How can a small helical protein grip a surface where charged and nonpolar groups lie side by side? The target, an archaeal exosome protein, presents strands bearing isoleucines and a tyrosine among basic and acidic side chains, bordered by loops with exposed backbone. Covering any of these polar groups means displacing the water around it.

Target sequence: MELPFKSVAISTIVHATESEEKIRQAMRTILPDEVESERSEAEGHYGDPKIILSADVERRPHLREFWDKLLKKLDEGGREWLSRKAINRVGDDCRLYLRLDKQHAVQNDQLRFTDTGDVLHVRINISAYPAKKEIAVEKMKDFIETGLGYGRGN

Starting minibinder, 66 residues: DLDKEAFKIFEKYRDKPKEFQKFFARKYRAAKSDAEKKEVYDLFLQYSIEAGIPVKIIKEIFKRIQ

Predicted complex (target, then binder):
């Protein structure tokens, strides 16, 4: 099935109290094997360094792997939320903004959606031509409904 | 709860970065303690990264709201 994505951006903040190695491993739960995180630094409020891990997924095989990992690592509730609610997170910019619980990924090598807190940010650029929200929503909805494995004959 | 409020603002204005920046600027300037200023700053950084704003641009924006 053709992916409705142009690209995916994934990012997170590594706090001073966290192991960068463990957070890089959390990023691996969703990143394609060949895609590496890039490291940058920002300043915290007190001038302390904040490490930002980010990755851009742009090649078609990597976008497919990203999606397959997401579906595999979500639990039943997460896949249901994806099918019923995720399209509400598509903006006028034709981007889908998802948040994954960072500590759940660290601890369990699994993915769980969340609204707030310490997260992995996932931004999906949807292929909508023309670039209108309603077109992006329709394409994404159709893709999610078809691609969530309900093709076992029902 | 500032995190939940910021989430709602971001969901409303994520494709309008000037609007969510105004929210954070107002909260930062209204903060009465250094701990509260830090909380606002950390959320501004988090949501700016989520929106895809380059780190060097985030730093410039924050200089203006101080």
């Amino acid at each position: 099935m053709e992916l409705p994505f142009k690209s995916v951006a994934i990012s997170t903040i590594v706090h001073a109290t966290e192991s960068e190695e463990k957070i890089r491993q959390a990023m691996r739960t969703i990143l394609p094997d060949e895609v590496e995180s890039e490291r940058s630094e920002a300043e915290g409020h007190y001038g302390d360094p904040k490490i930002i891990l980010s990755a851009d997924v742009e090649r078609r095989p990597h976008l497919r792997e990203f999606w397959d990992k997401l579906l595999k690592k979500l639990d039943e509730g997460g896949r249901e939320w994806l099918s019923r609610k995720a399209i509400n997170r598509v903006g006028d910019d034709c981007r889908l903004y998802l948040r994954l619980d960072k500590q759940h990924a660290v601890q369990n090598d699994q993915l769980r959606f969340t609204d707030t807190g310490d997260v992995l940010h996932v931004r999906i650029n949807i292929s909508a031509y023309p670039a209108k929200k309603e077109i992006a929503v329709e394409k994404m909805k159709d893709f999610i409904e078809t691609g969530l494995g309900y093709g076992r004959g029902n | 709860d500032l995190d939940k409020e910021a989430f709602k603002i971001f969901e409303k204005y994520r494709d309008k970065p000037k609007e969510f920046q105004k929210f954070f600027a107002r909260k930062y300037r209204a903060a009465k303690s250094d701990a509260e200023k830090k909380e606002v700053y950390d959320l501004f950084l988090q949501y700016s990264i989520e929106a895809g704003i380059p780190v060097k641009i985030i730093k410039e924006i924050f200089k203006r709201i101080q």

Every structure and outcome here is computed, and none is measured. Each candidate is compared with the parent sequence, meaning the best design so far.

What does D3S+E50K do to the starting design?

Prediction: It underperforms badly in silico. In the parent sequence, binder Glu50 forms a salt bridge with target Arg99, and binder Asp3 hydrogen-bonds to the backbone of target Gly117. The candidate cannot be placed reliably. Repulsion between the new lysine and the arginine is plausible, though neither mutation is tested alone.

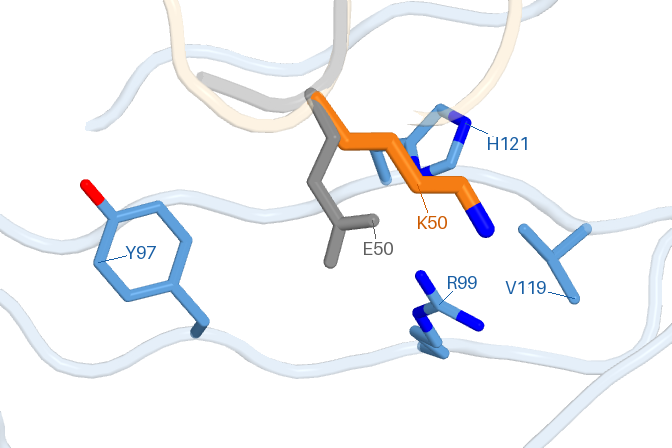
E50K laid onto the parent's pose near target Tyr97, Arg99 and His121, with the old side chain gray, the new one orange and target residues blue. Each close-up shows one of several predicted models, with close polar atoms joined by dashes; the discussion ignores those that don't recur across predictions.

How does Y41W+E50A fare?

Prediction: It performs about the same in silico and is not kept. Binder Trp41 preserves the tyrosine's contacts with target Glu43, Gly44 and His45. Binder Ala50 gives up the salt bridge but still touches target His121 and bonds through its backbone to target Arg123, suggesting that the acid is dispensable.

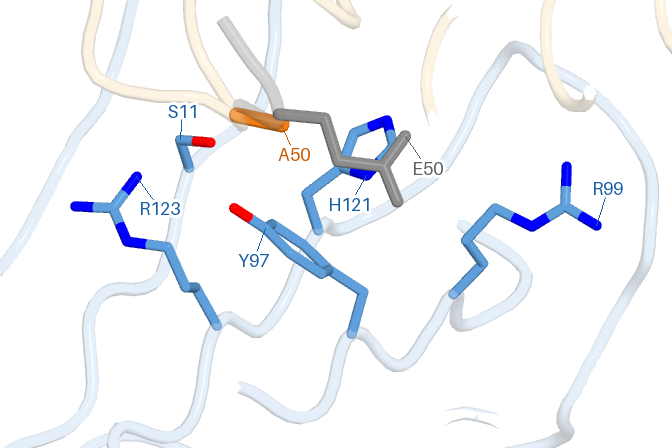
E50A beside target Arg99, His121 and Arg123.

What follows from L45D+Q46I, in the third helix?

Prediction: The pair is expected to hurt greatly. Binder Leu45 ordinarily rests against target Ile13, Ala42 and Lys50, while binder Gln46 bonds to the backbone of target Gly117. No dependable complex emerges, perhaps because burying a carboxylate on that largely nonpolar patch is costly.

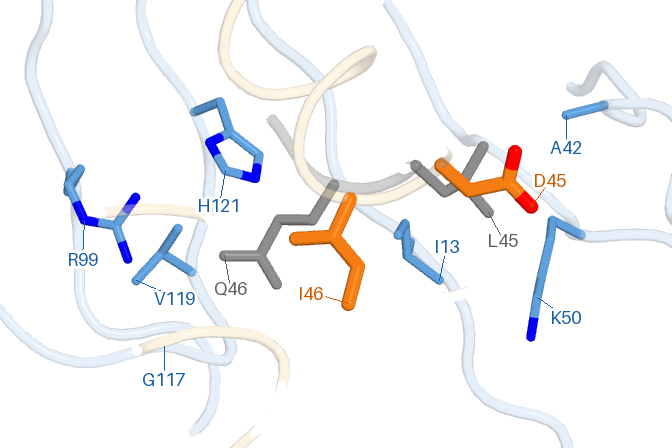
L45D+Q46I with target Ile13, Ala42, Lys50, Gly117 and His121.

How does Y28H+A51L compare?

Prediction: It outperforms the parent sequence in silico and replaces it. Binder Ala51 only grazed target Tyr97, whereas Leu51 sits against the ring. Binder His28 makes less contact with target His45 than the tyrosine did, and binder Lys59 gains a hydrogen bond to the backbone of target Gly44. Added nonpolar contact may explain the gain, but the credit cannot be divided.

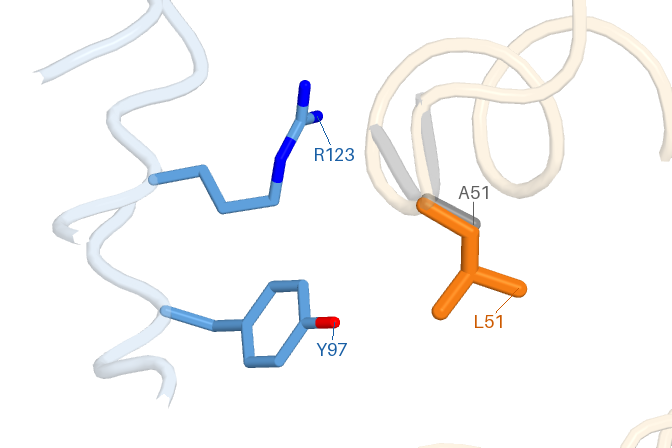
A51L near target Tyr97 and Arg123.

What is the effect of D3S+F7M, in the first helix?

Prediction: Modelled binding is essentially unchanged, and the parent sequence stays. Binder Ser3 loses hold of target Thr116 and Gly117, and Met7 only brushes part of the surface that Phe7 covered. Binder Arg14 meanwhile gains a salt bridge with target Asp93, so the lost contacts may be either minor or compensated.

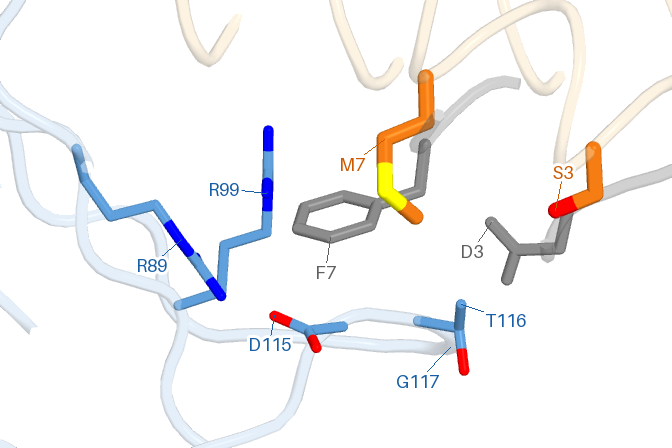
D3S+F7M with target Arg89, Arg99, Asp115, Thr116 and Gly117.

And F7W+E11I, in the same helix?

Prediction: This candidate ties in silico and is set aside. Binder Trp7 covers the same target residues as phenylalanine, while Ile11 trades a salt bridge with target Arg89 for simple contact. Extra hydrophobic bulk seems to offer no net advantage here.

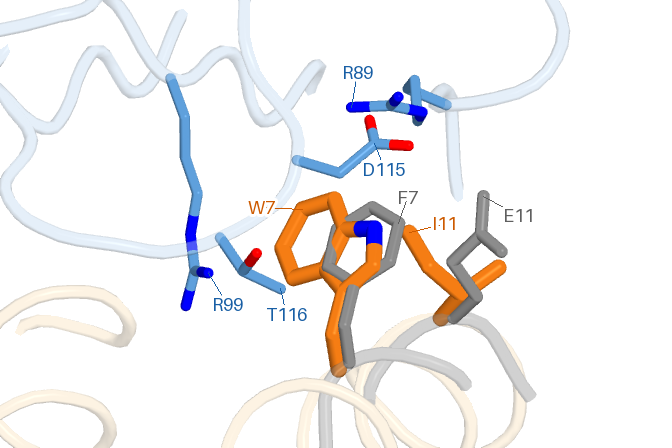
F7W+E11I beside target Arg89, Arg99, Asp115 and Thr116.

Where does R14Y+Y41E stand?

Prediction: It is a poorer predicted binder. Binder Arg14 hydrogen-bonded to the backbone of target Asn88 and Val90; Tyr14 instead leans on target Asp92 and Asp93. Binder Glu41 bonds to the backbone of target His45 but approaches the like charge of target Asp48, and the binder shifts. Either mutation could be responsible.

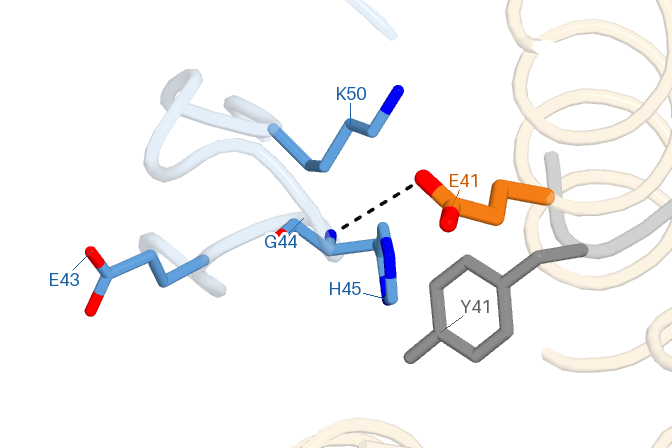
Y41E near target Glu43, Gly44 and His45.

What happens with D34N+E50A?

Prediction: It is expected neither to help nor to hurt, and is not adopted. Binder Asn34 stays against target Tyr46 but lacks the aspartate's hydrogen bond to target His45, which binder His28 now engages. Binder Ala50 again keeps its backbone bond to target Arg123, further suggesting that this position needs no charge.

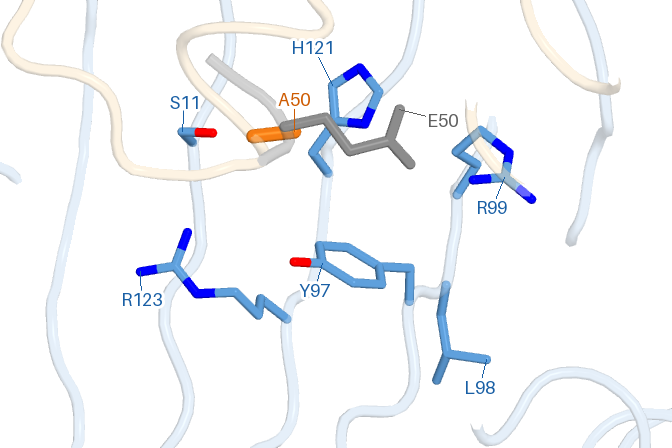
E50A among target Tyr97, Arg99, His121 and Arg123.

How does D15N+K38E perform?

Prediction: It draws level in silico, leaving the parent sequence in place. Binder Asn15 removes a negative charge near target Asp92 and Asp93 but loses a hydrogen bond. Binder Glu38 turns a like-charge approach to target Lys50 into a salt bridge, yet lies near target Asp48. These gains and losses may cancel.

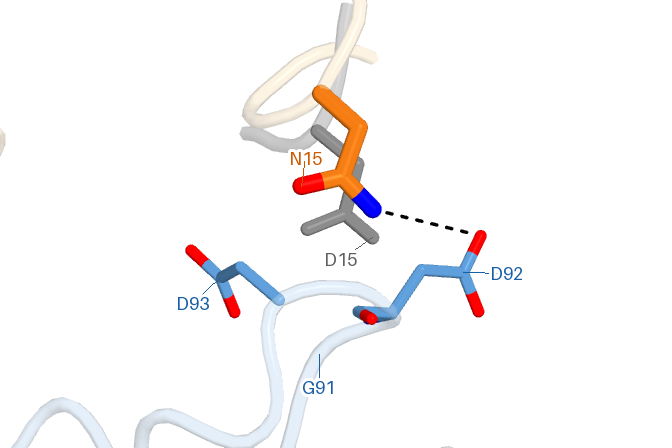
D15N beside target Gly91, Asp92 and Asp93.

What comes of K37N+Y41S?

Prediction: The result is a far poorer predicted binder. Binder Lys37 scarcely reached the target, whereas Tyr41 lay across target Gly44 and His45 and bonded to the backbone of target Glu43. Losing the ring is the likelier cause, although the candidate yields no trustworthy arrangement to inspect.

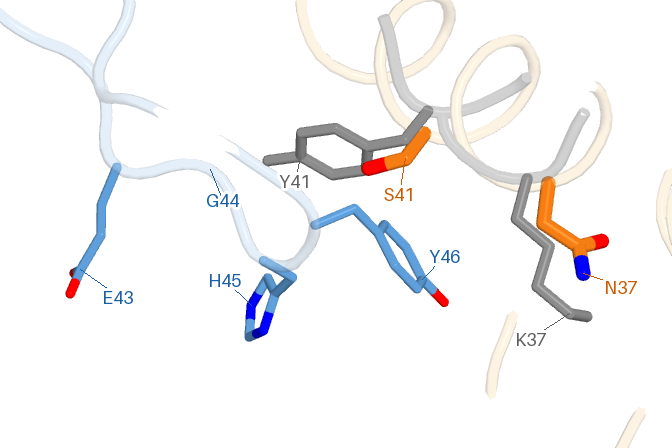
K37N+Y41S with target Glu43, Gly44, His45 and Tyr46.

What does F7A+K38L do?

Prediction: The pair is expected to help, and both mutations enter the parent sequence. Binder Leu38 keeps the lysine's contacts with target His45 and Tyr46 without placing a positive charge near target Lys50. Binder Ala7 surrenders most of the phenylalanine's contacts, while binder Phe10 now reaches target Arg99. Relief of repulsion is a reasonable explanation, though no candidate isolates it.

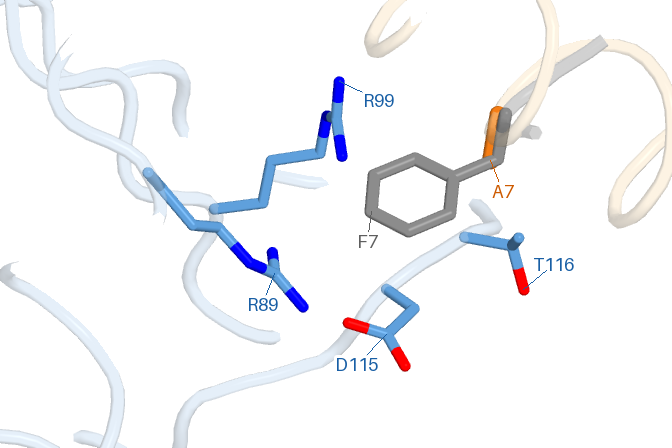
F7A near target Arg89, Arg99, Asp115 and Thr116.

How does D42S+L51T compare with this parent sequence?

Prediction: It underperforms by a wide margin in silico. The mutations remove binder Asp42, which pairs with target Lys50, and binder Leu51, which contacts target Tyr97, and the binder's placement becomes uncertain. Since the starting design manages with alanine at 51, the lost salt bridge is suspect, though threonine could also disturb the helix.

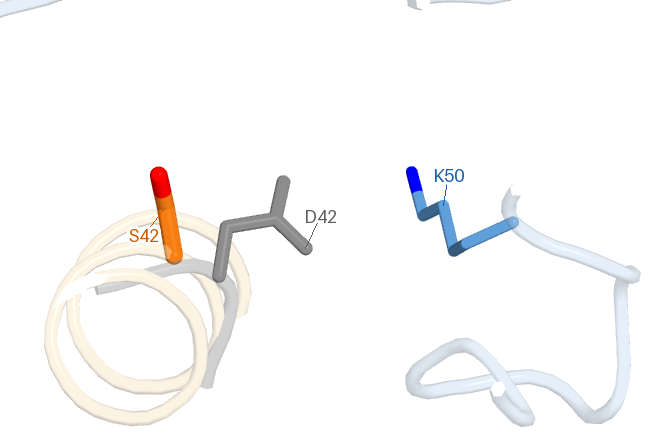
D42S laid onto the parent's pose beside target Lys50.

What is the outcome of D3E+L45Y?

Prediction: It is expected to hurt severely. Binder Tyr45 touches target Ala42, Lys50 and Ile52 but loses the leucine's contact with target Ile13, and binder Glu3 hardly meets target Thr116. These modest changes do not fully explain so large a drop. Together with L45D+Q46I, it suggests that position 45 prefers an aliphatic side chain.

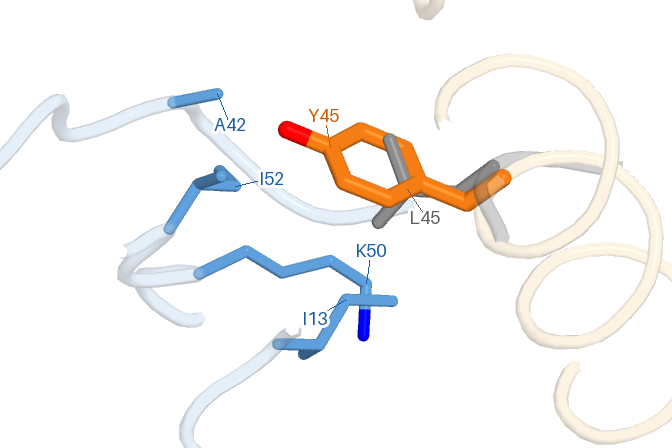
L45Y among target Ile13, Ala42, Lys50 and Ile52.

How does F10M+R14Y fare?

Prediction: This candidate underperforms in silico. Binder Met10 loses the phenylalanine's contact with target Tyr97. Binder Tyr14 also leaves that ring, exchanging the arginine's bonds to the backbone of target Arg89 and Arg95 for one to target Asp92. Uncovering the target tyrosine may be the cost of both mutations.

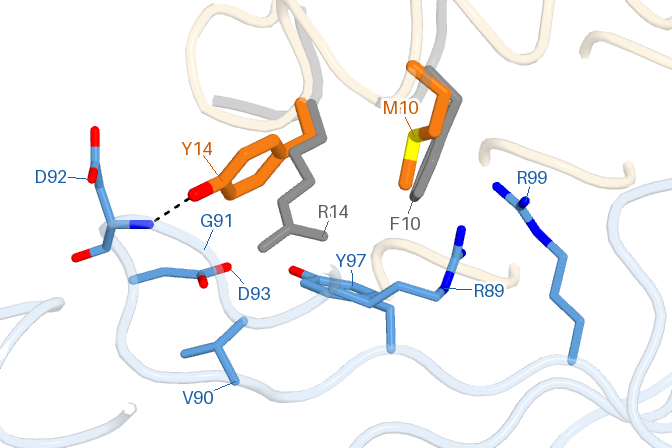
F10M+R14Y with target Arg89, Asp92, Asp93, Tyr97 and Arg99.

What follows from Q46S+E50A?

Prediction: It is a better predicted binder and becomes the parent sequence. Binder Gln46 bonded to the backbone of target Gly117; Ser46 instead hydrogen-bonds to target His121 through both side chain and backbone. Binder Ala50 drops the salt bridge to target Arg99 but retains target His121 and Arg123. E50A appeared in two neutral candidates, so the gain probably comes from serine or from the two small residues together.

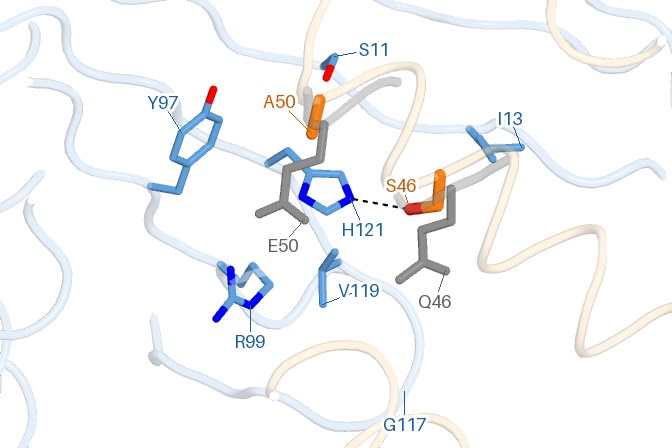
Q46S+E50A near target Arg99, Gly117 and His121.

Where does A7G+L51F stand?

Prediction: It is a poorer predicted binder. Binder Gly7 loosens the alanine's contact with target Asp115. Binder Phe51 meets target Tyr97, but its backbone bonds to target Arg95 in place of Arg123. Glycine may destabilize the first helix, or the ring may fit less well than leucine.

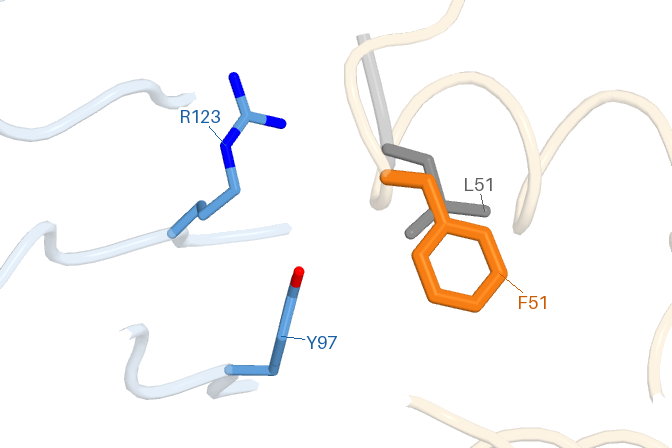
L51F beside target Tyr97 and Arg123.

What is the effect of Y41W+K59E?

Prediction: Expected binding hardly moves, and the parent sequence is retained. Binder Trp41 keeps only the contact with target His45. Binder Glu59 loses the lysine's salt bridge with target Glu43 but bonds to that residue's backbone. An aromatic ring again seems sufficient at 41.

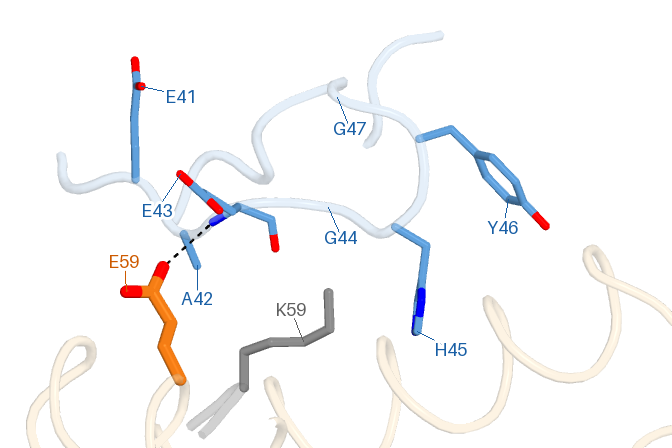
K59E near target Ala42, Glu43, Gly44 and His45.

What if the pair is I49M+K59E?

Prediction: It matches the parent sequence in silico and is not carried forward. Binder Ile49 touched target Ile52, and Met49 extends to target Ser11, Thr12 and Ile13 as well. Binder Glu59 again trades its salt bridge for a bond to the target backbone. Broader contact brings no evident net benefit.

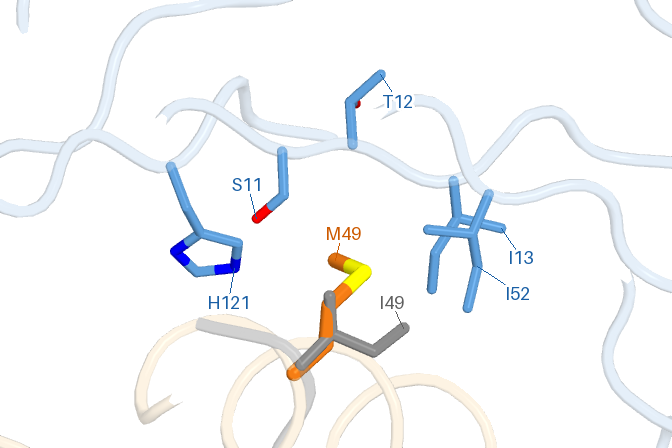
I49M with target Ser11, Thr12, Ile13 and Ile52.

How does D3F+S46R perform?

Prediction: It is expected to hurt greatly. Binder Phe3 loses the aspartate's contacts with target Thr116 and Gly117. Binder Arg46 lies against target Ile13 and Gly117 without the serine's bonds to target His121. The binder shifts, and its Phe10 leaves target Tyr97. Since losing contact at position 3 was tolerated in D3S+F7M, the long, charged arginine is the likelier cause.

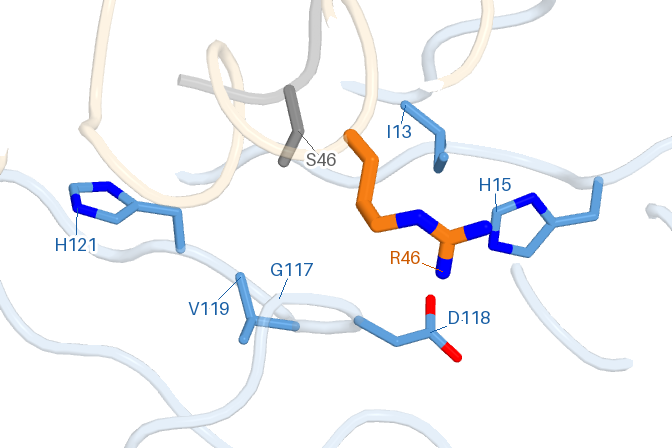
S46R among target Ile13, Gly117 and His121.

The best design overall carries F7A+Y28H+K38L+Q46S+E50A+A51L. It is a far better predicted binder than the starting design, with a confidently modelled interface.

Final sequence: DLDKEAAKIFEKYRDKPKEFQKFFARKHRAAKSDAEKLEVYDLFLSYSIALGIPVKIIKEIFKRIQ

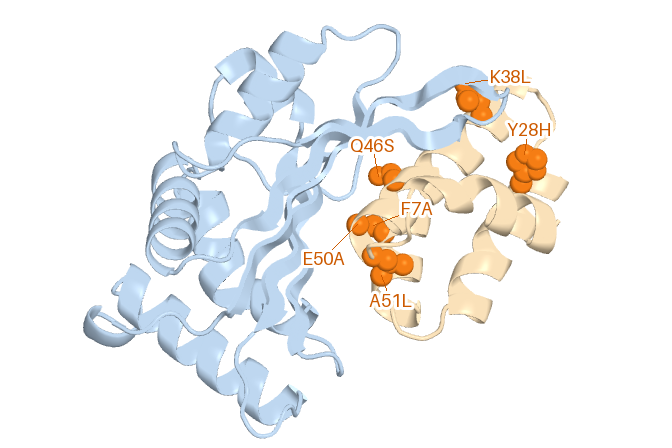
The whole final complex, with the target pale blue, the binder pale orange and side chains that differ from the start as orange spheres.

The predictions favor an interface built around the binder's third helix, although paired mutations make each positional preference an inference. That helix does best with an aromatic ring at 41 against target His45, an acid at 42 facing target Lys50, and leucine at 45 on target Ile13 and Ala42. Near target His121, the favored combination is small: a hydrogen-bonding serine at binder position 46 and alanine at 50. Leucine suits binder position 38, beside target Tyr46, and position 51, whose backbone meets target Arg123. Outside this helix, binder Phe10 and Arg14 cover target Tyr97, the arginine also bonding to target backbone, and binder His28 engages target His45.

Binder positions 7, 11, 15, 34, 49 and 59 tolerate at least some substitution, and extra contacts or salt bridges do not automatically improve predicted binding. The changes to avoid are those implicated in the poorer candidates: a positive charge at binder position 46 or 50, aspartate or tyrosine at 45, loss of the ring at 10 or 41, loss of the acid at 42, tyrosine at 14, and possibly glycine at 7 or threonine or phenylalanine at 51.